Q: The target is a polymerase nucleotidyl transferase domain-containing protein from Ignavibacteriota: MYSKENVETIIRSFLEAIQNEIHVDGVYLFGSYAKGTPSKYSDIDLAIVSRDFEGIRFFDRKRLIKYIVKVNTDIQLHPFKTDYFTTDDPFVEEIIRTGIRFN

The starting design is a 70-residue minibinder: QYSYAELVEKGAELHAELIKDPEKLEAFFAAHPESKRKFDKFLRAARGYETREEAEEYLLKLVIIAIKNQ

Where do they meet?

A: Binder helix 1 lies against target I65, K66, V69 and K70, and helix 3 faces the target loop carrying Y41 and D43. Helix 4 runs from target R57, F58 and R61 toward T73, I75 and Q76. All structures and outcomes here are computed predictions, with no assay behind them.

Q: Binder K61, in helix 4, hydrogen-bonds to target Q76 and the backbone of T73 and I75. Is predicted binding diminished in the K61A variant?

A: Yes, greatly, and no reliable pose emerges. Alanine probably fails because it has neither the reach nor the amino group for those bonds.

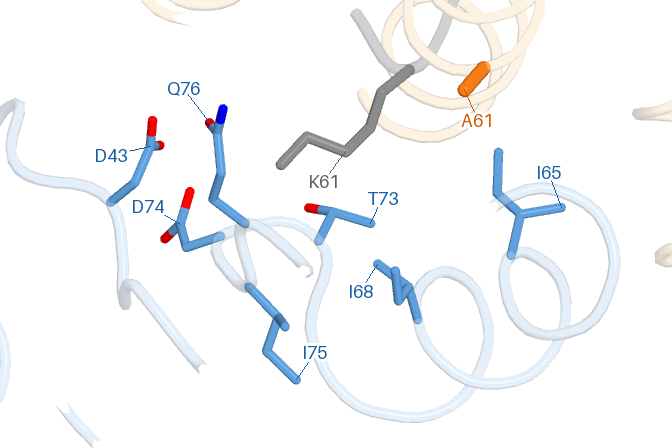
K61A is shown with the old side chain gray, the new one orange, and target residues including T73, I75 and Q76 blue. Only one of the repeated predictions is pictured each time, with dashes for its possible hydrogen bonds; the text goes by what most predictions agree on, which may be fewer bonds.

Q: Does K61L, putting leucine in place of that hydrogen-bonding lysine, leave modelled binding intact?

A: No, it impairs it, though less than alanine does. The pose is again uncertain. Hydrophobic bulk may compensate a little, but the site seems to need lysine's polar tip.

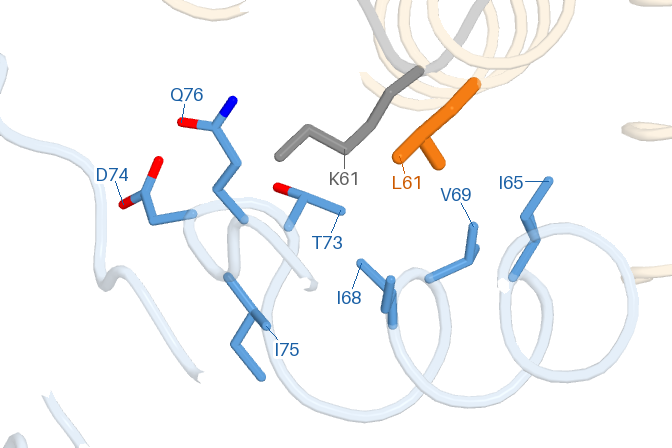
K61L is shown near target I65, T73, I75 and Q76.

Q: Binder K38, in helix 3, rests against target Y41 and forms salt bridges with D43 and D74. Is the interaction likely to be reinforced by K38E?

A: No, it is likely to be severely undermined. The binder has no dependable placement, plausibly because the target's aspartates repel glutamate.

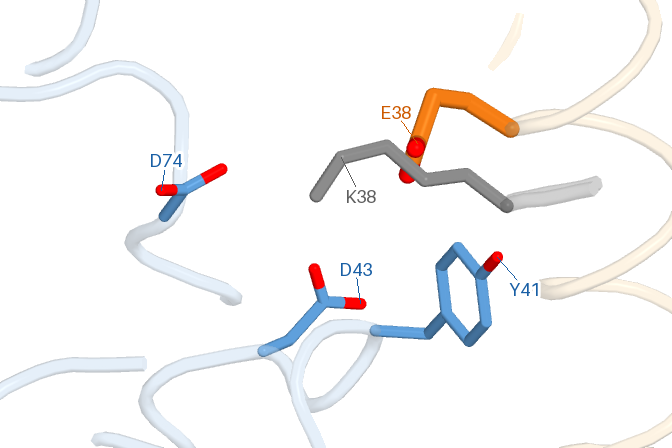
K38E is shown with target Y41, D43 and D74.

Q: Binder Y58, in helix 4, hydrogen-bonds to target D43 and lies against it and Q76. True or false: Y58M would outperform the running best in predicted binding.

A: False, it would fall far short, with no clear pose. Methionine lacks both the hydroxyl and the flat ring, and either loss could matter.

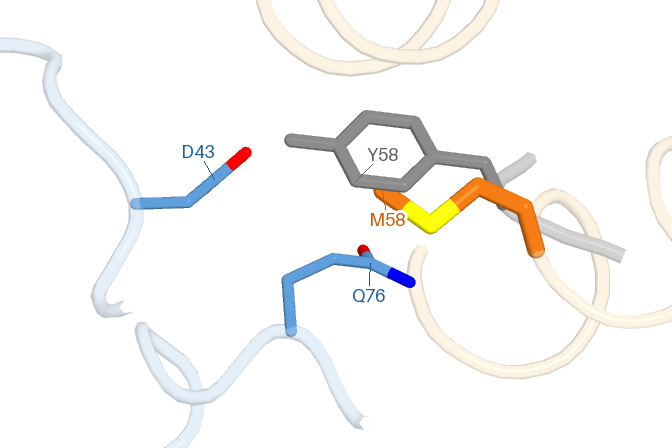
Y58M is shown beside target D43 and Q76.

Q: K38Q puts a neutral amide where lysine pairs with target D43 and D74. Is computed binding diminished?

A: Yes, sharply, and the complex is poorly defined. This suggests that losing the positive charge is costly even without added repulsion.

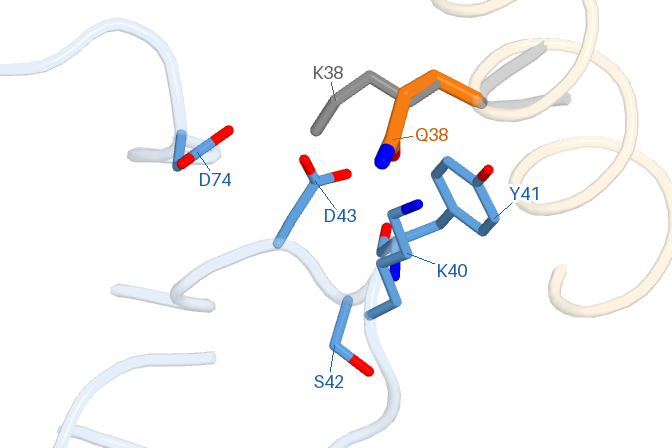
K38Q is laid onto the earlier design's pose, near target Y41, D43 and D74.

Q: Binder R37, in helix 3, touches and hydrogen-bonds to target Y41. Does R37Q leave predicted binding intact?

A: Yes, essentially untouched. Glutamine keeps the packing without the hydrogen bond, so that bond appears dispensable. The running best keeps R37.

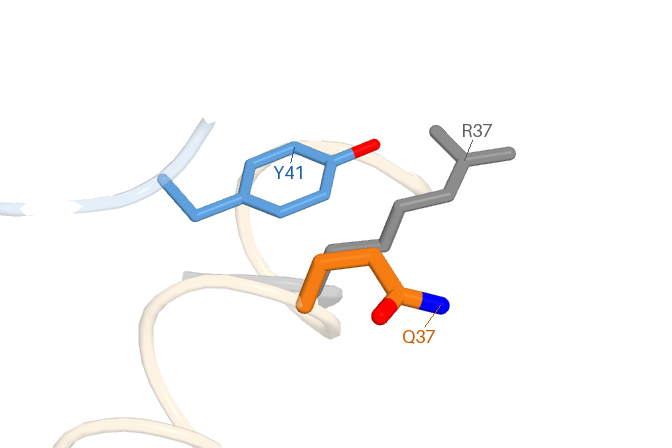
R37Q is shown next to target Y41.

Q: Binder E57, in helix 4, sits against target F58 and R61, forming a salt bridge with the latter. Is E57K likely to reinforce the interaction?

A: No, it is expected to undermine it badly. No trustworthy pose results, perhaps because lysine brings positive charge toward target R57, R61 and K62.

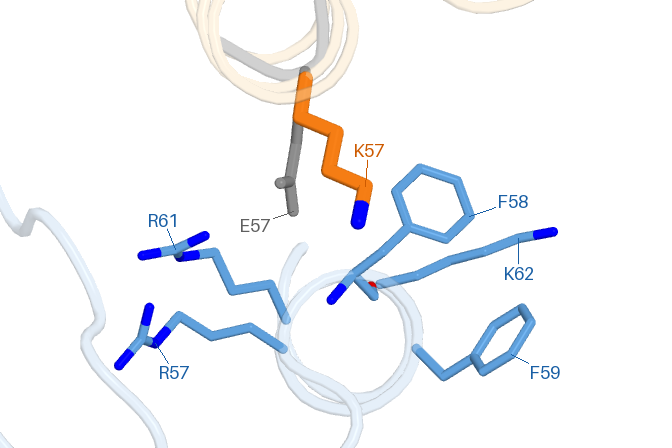
E57K is laid onto the earlier design's pose, near target R57, F58, R61 and K62.

Q: Binder E54, also in helix 4, forms a salt bridge with target R57. True or false: E54D would outperform the running best in modelled binding.

A: True, it would. Aspartate pairs with target R61 as well as R57, so the shorter chain seems to position its charge better. E54D is carried forward.

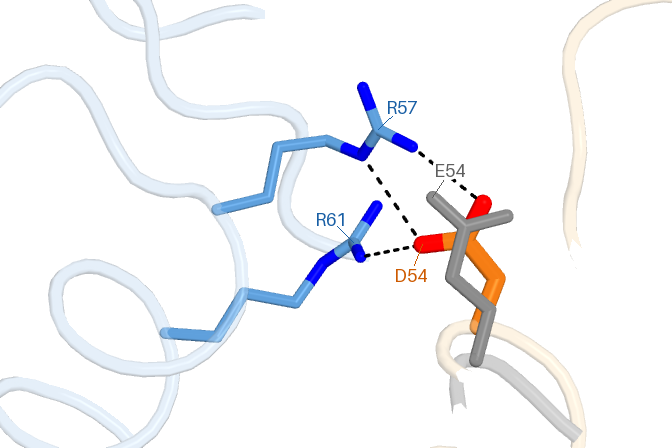
E54D is shown with target R57 and R61.

Q: Binder K41, in helix 3, leans on target Y41 and S42. Is predicted binding diminished in the K41F variant?

A: No, it is enhanced. Phenylalanine meets target S39 and Y41, while binder Y49 gains contact with target P90. An aromatic ring probably suits a position where lysine supplies packing without a salt bridge. K41F joins the running best.

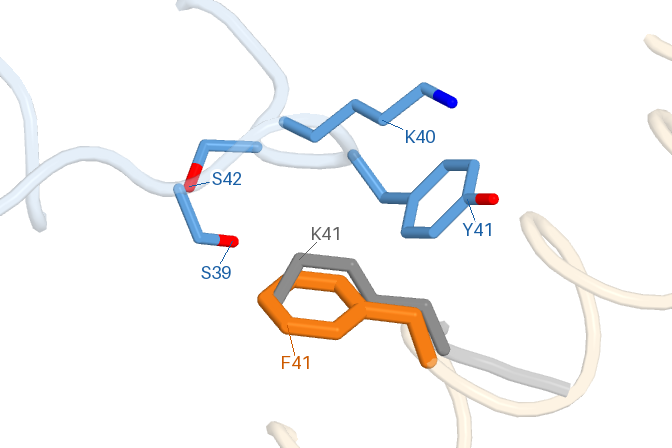
K41F is shown against target S39, K40, Y41 and S42.

Q: On that background, binder K38 still contacts target Y41, D43 and D74. Does K38A leave computed binding intact?

A: No, it impairs it heavily, leaving no convincing pose. With glutamate, glutamine and alanine all faring poorly, the lysine's charge is probably what counts.

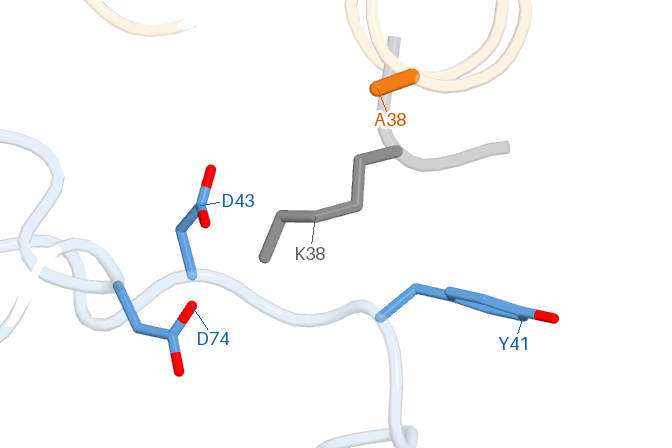
K38A is shown near target Y41, D43 and D74.

Q: Binder R47, in a loop, forms a salt bridge with target D45 in the running best. Is the interaction likely to be reinforced by R47I?

A: No, it is likely left as is. Isoleucine settles against target F30 instead, and binder Y49 loses its hydrogen bond to target E94. New packing may offset the polar losses. R47 stays.

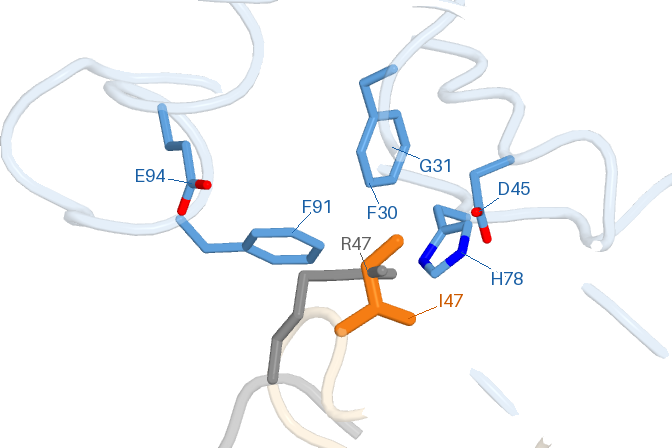
R47I is shown with target F30, D45, F91 and E94.

Q: Binder T51, in the same loop, only grazes target R57. True or false: T51W would beat the running best in predicted binding.

A: False, it would do far worse, with no reliable placement. So slight a contact does not explain this, though tryptophan may be too bulky for the loop.

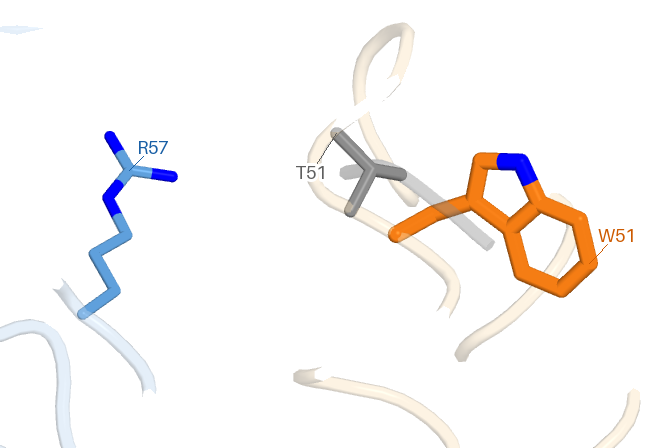
T51W is shown beside target R57.

Q: Binder E57 still touches target F58 and pairs with R61. Is modelled binding diminished in the E57S variant?

A: No, it is greatly enhanced. Serine stays against target F58 and hydrogen-bonds to R61. Binder H15 now reaches target F58, binder T51 hydrogen-bonds to target R57, and binder E53 bonds to that arginine's backbone. A small polar residue may let the surfaces close up without the repulsion expected from lysine. E57S is carried forward.

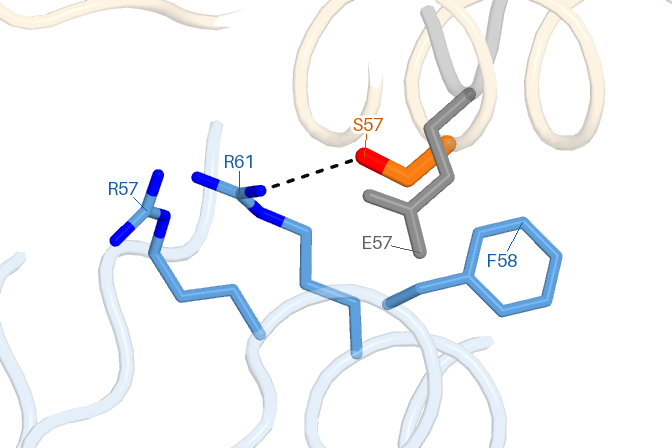
E57S is shown with target R57, F58 and R61.

Q: With binder T51 now hydrogen-bonded to target R57, does T51W leave predicted binding intact?

A: No, it impairs it. Tryptophan finds no lasting target contact, and the salt bridge from binder R47 to target D45 disappears. Binder E50 gains a salt bridge with target R57 and binder S57 packs against target R61, but apparently these do not compensate. Threonine seems the better fit on both backgrounds.

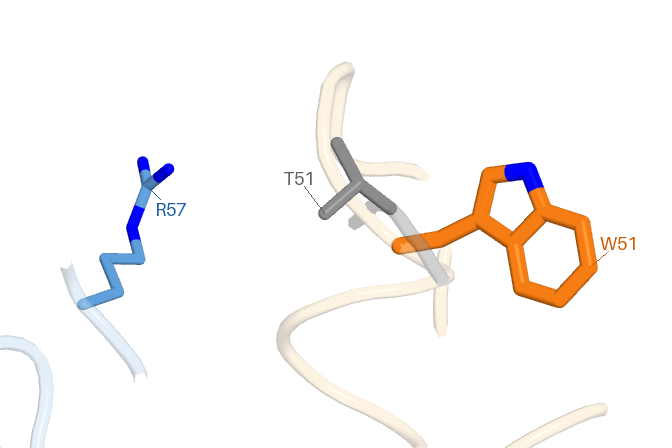
T51W is shown near target R57.

Q: Binder D54 pairs with target R57 and R61. Is the reverse mutation, D54E, likely to reinforce the interaction?

A: No, it is predicted to undermine it severely. Glutamate pairs only with target R61, and binder R47, T51 and S57 lose their polar links to target D45, R57 and R61, respectively. The charge is unchanged, so the extra length probably disturbs this network.

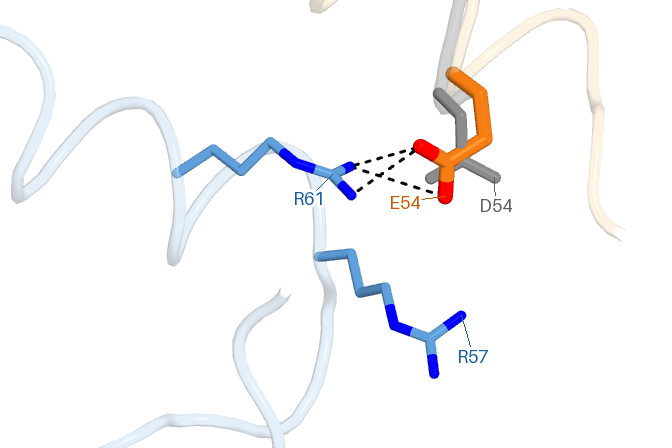
D54E is shown with target R57 and R61.

Q: D54Y replaces the same arginine-bridging aspartate with an aromatic residue. True or false: it would outperform the running best in computed binding.

A: False, it would underperform by a wide margin. Tyrosine contacts target R61 and hydrogen-bonds to Q76 and H78, but the aspartate's salt bridges vanish, as do the links from binder R47 and T51 to target D45 and R57. The new contacts seem a poor substitute for a well-placed charge.

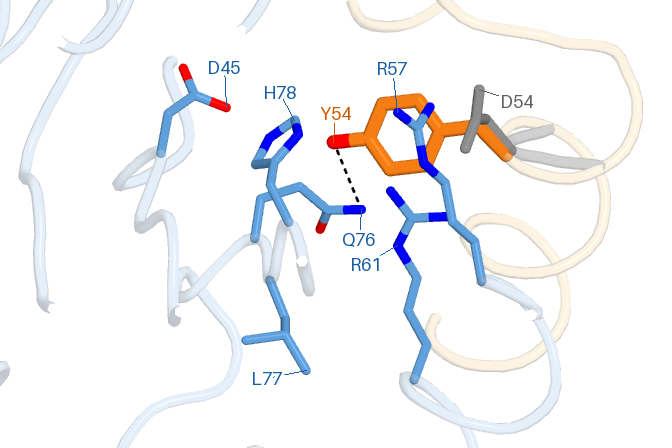
D54Y is shown among target R57, R61, Q76 and H78.

Q: Which variant ranks highest overall?

A: The one combining K41F, E54D and E57S, which has a confidently modelled interface and is predicted to bind far better than the start: QYSYAELVEKGAELHAELIKDPEKLEAFFAAHPESKRKFDFFLRAARGYETREDAESYLLKLVIIAIKNQ

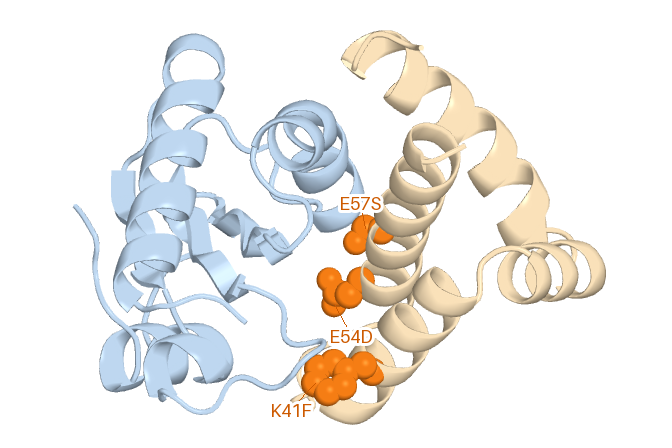
The whole final complex is shown with the target pale blue, the binder pale orange, and side chains that differ from the start as orange spheres.

Q: What does this target want from a binder?

A: The predictions favor lysine at binder position 38 for target D43 and D74, tyrosine at 58 for target D43 and Q76, and lysine at 61 for target Q76 and the nearby backbone. Facing target R57 and R61, they favor short side chains on the binder: aspartate at 54, serine at 57 and threonine at 51. At binder position 41, they prefer an aromatic ring against the target's tyrosine.

Binder positions 37 and 47 tolerate glutamine and isoleucine, respectively. Binder Y4, V8 and I64 cover the target helix around I65 and V69, though no variant tests their importance. On the binder, the predictions argue against removing the charge at 38 or 61, replacing the tyrosine at 58 with methionine, placing lysine at 57, or enlarging 51 or 54.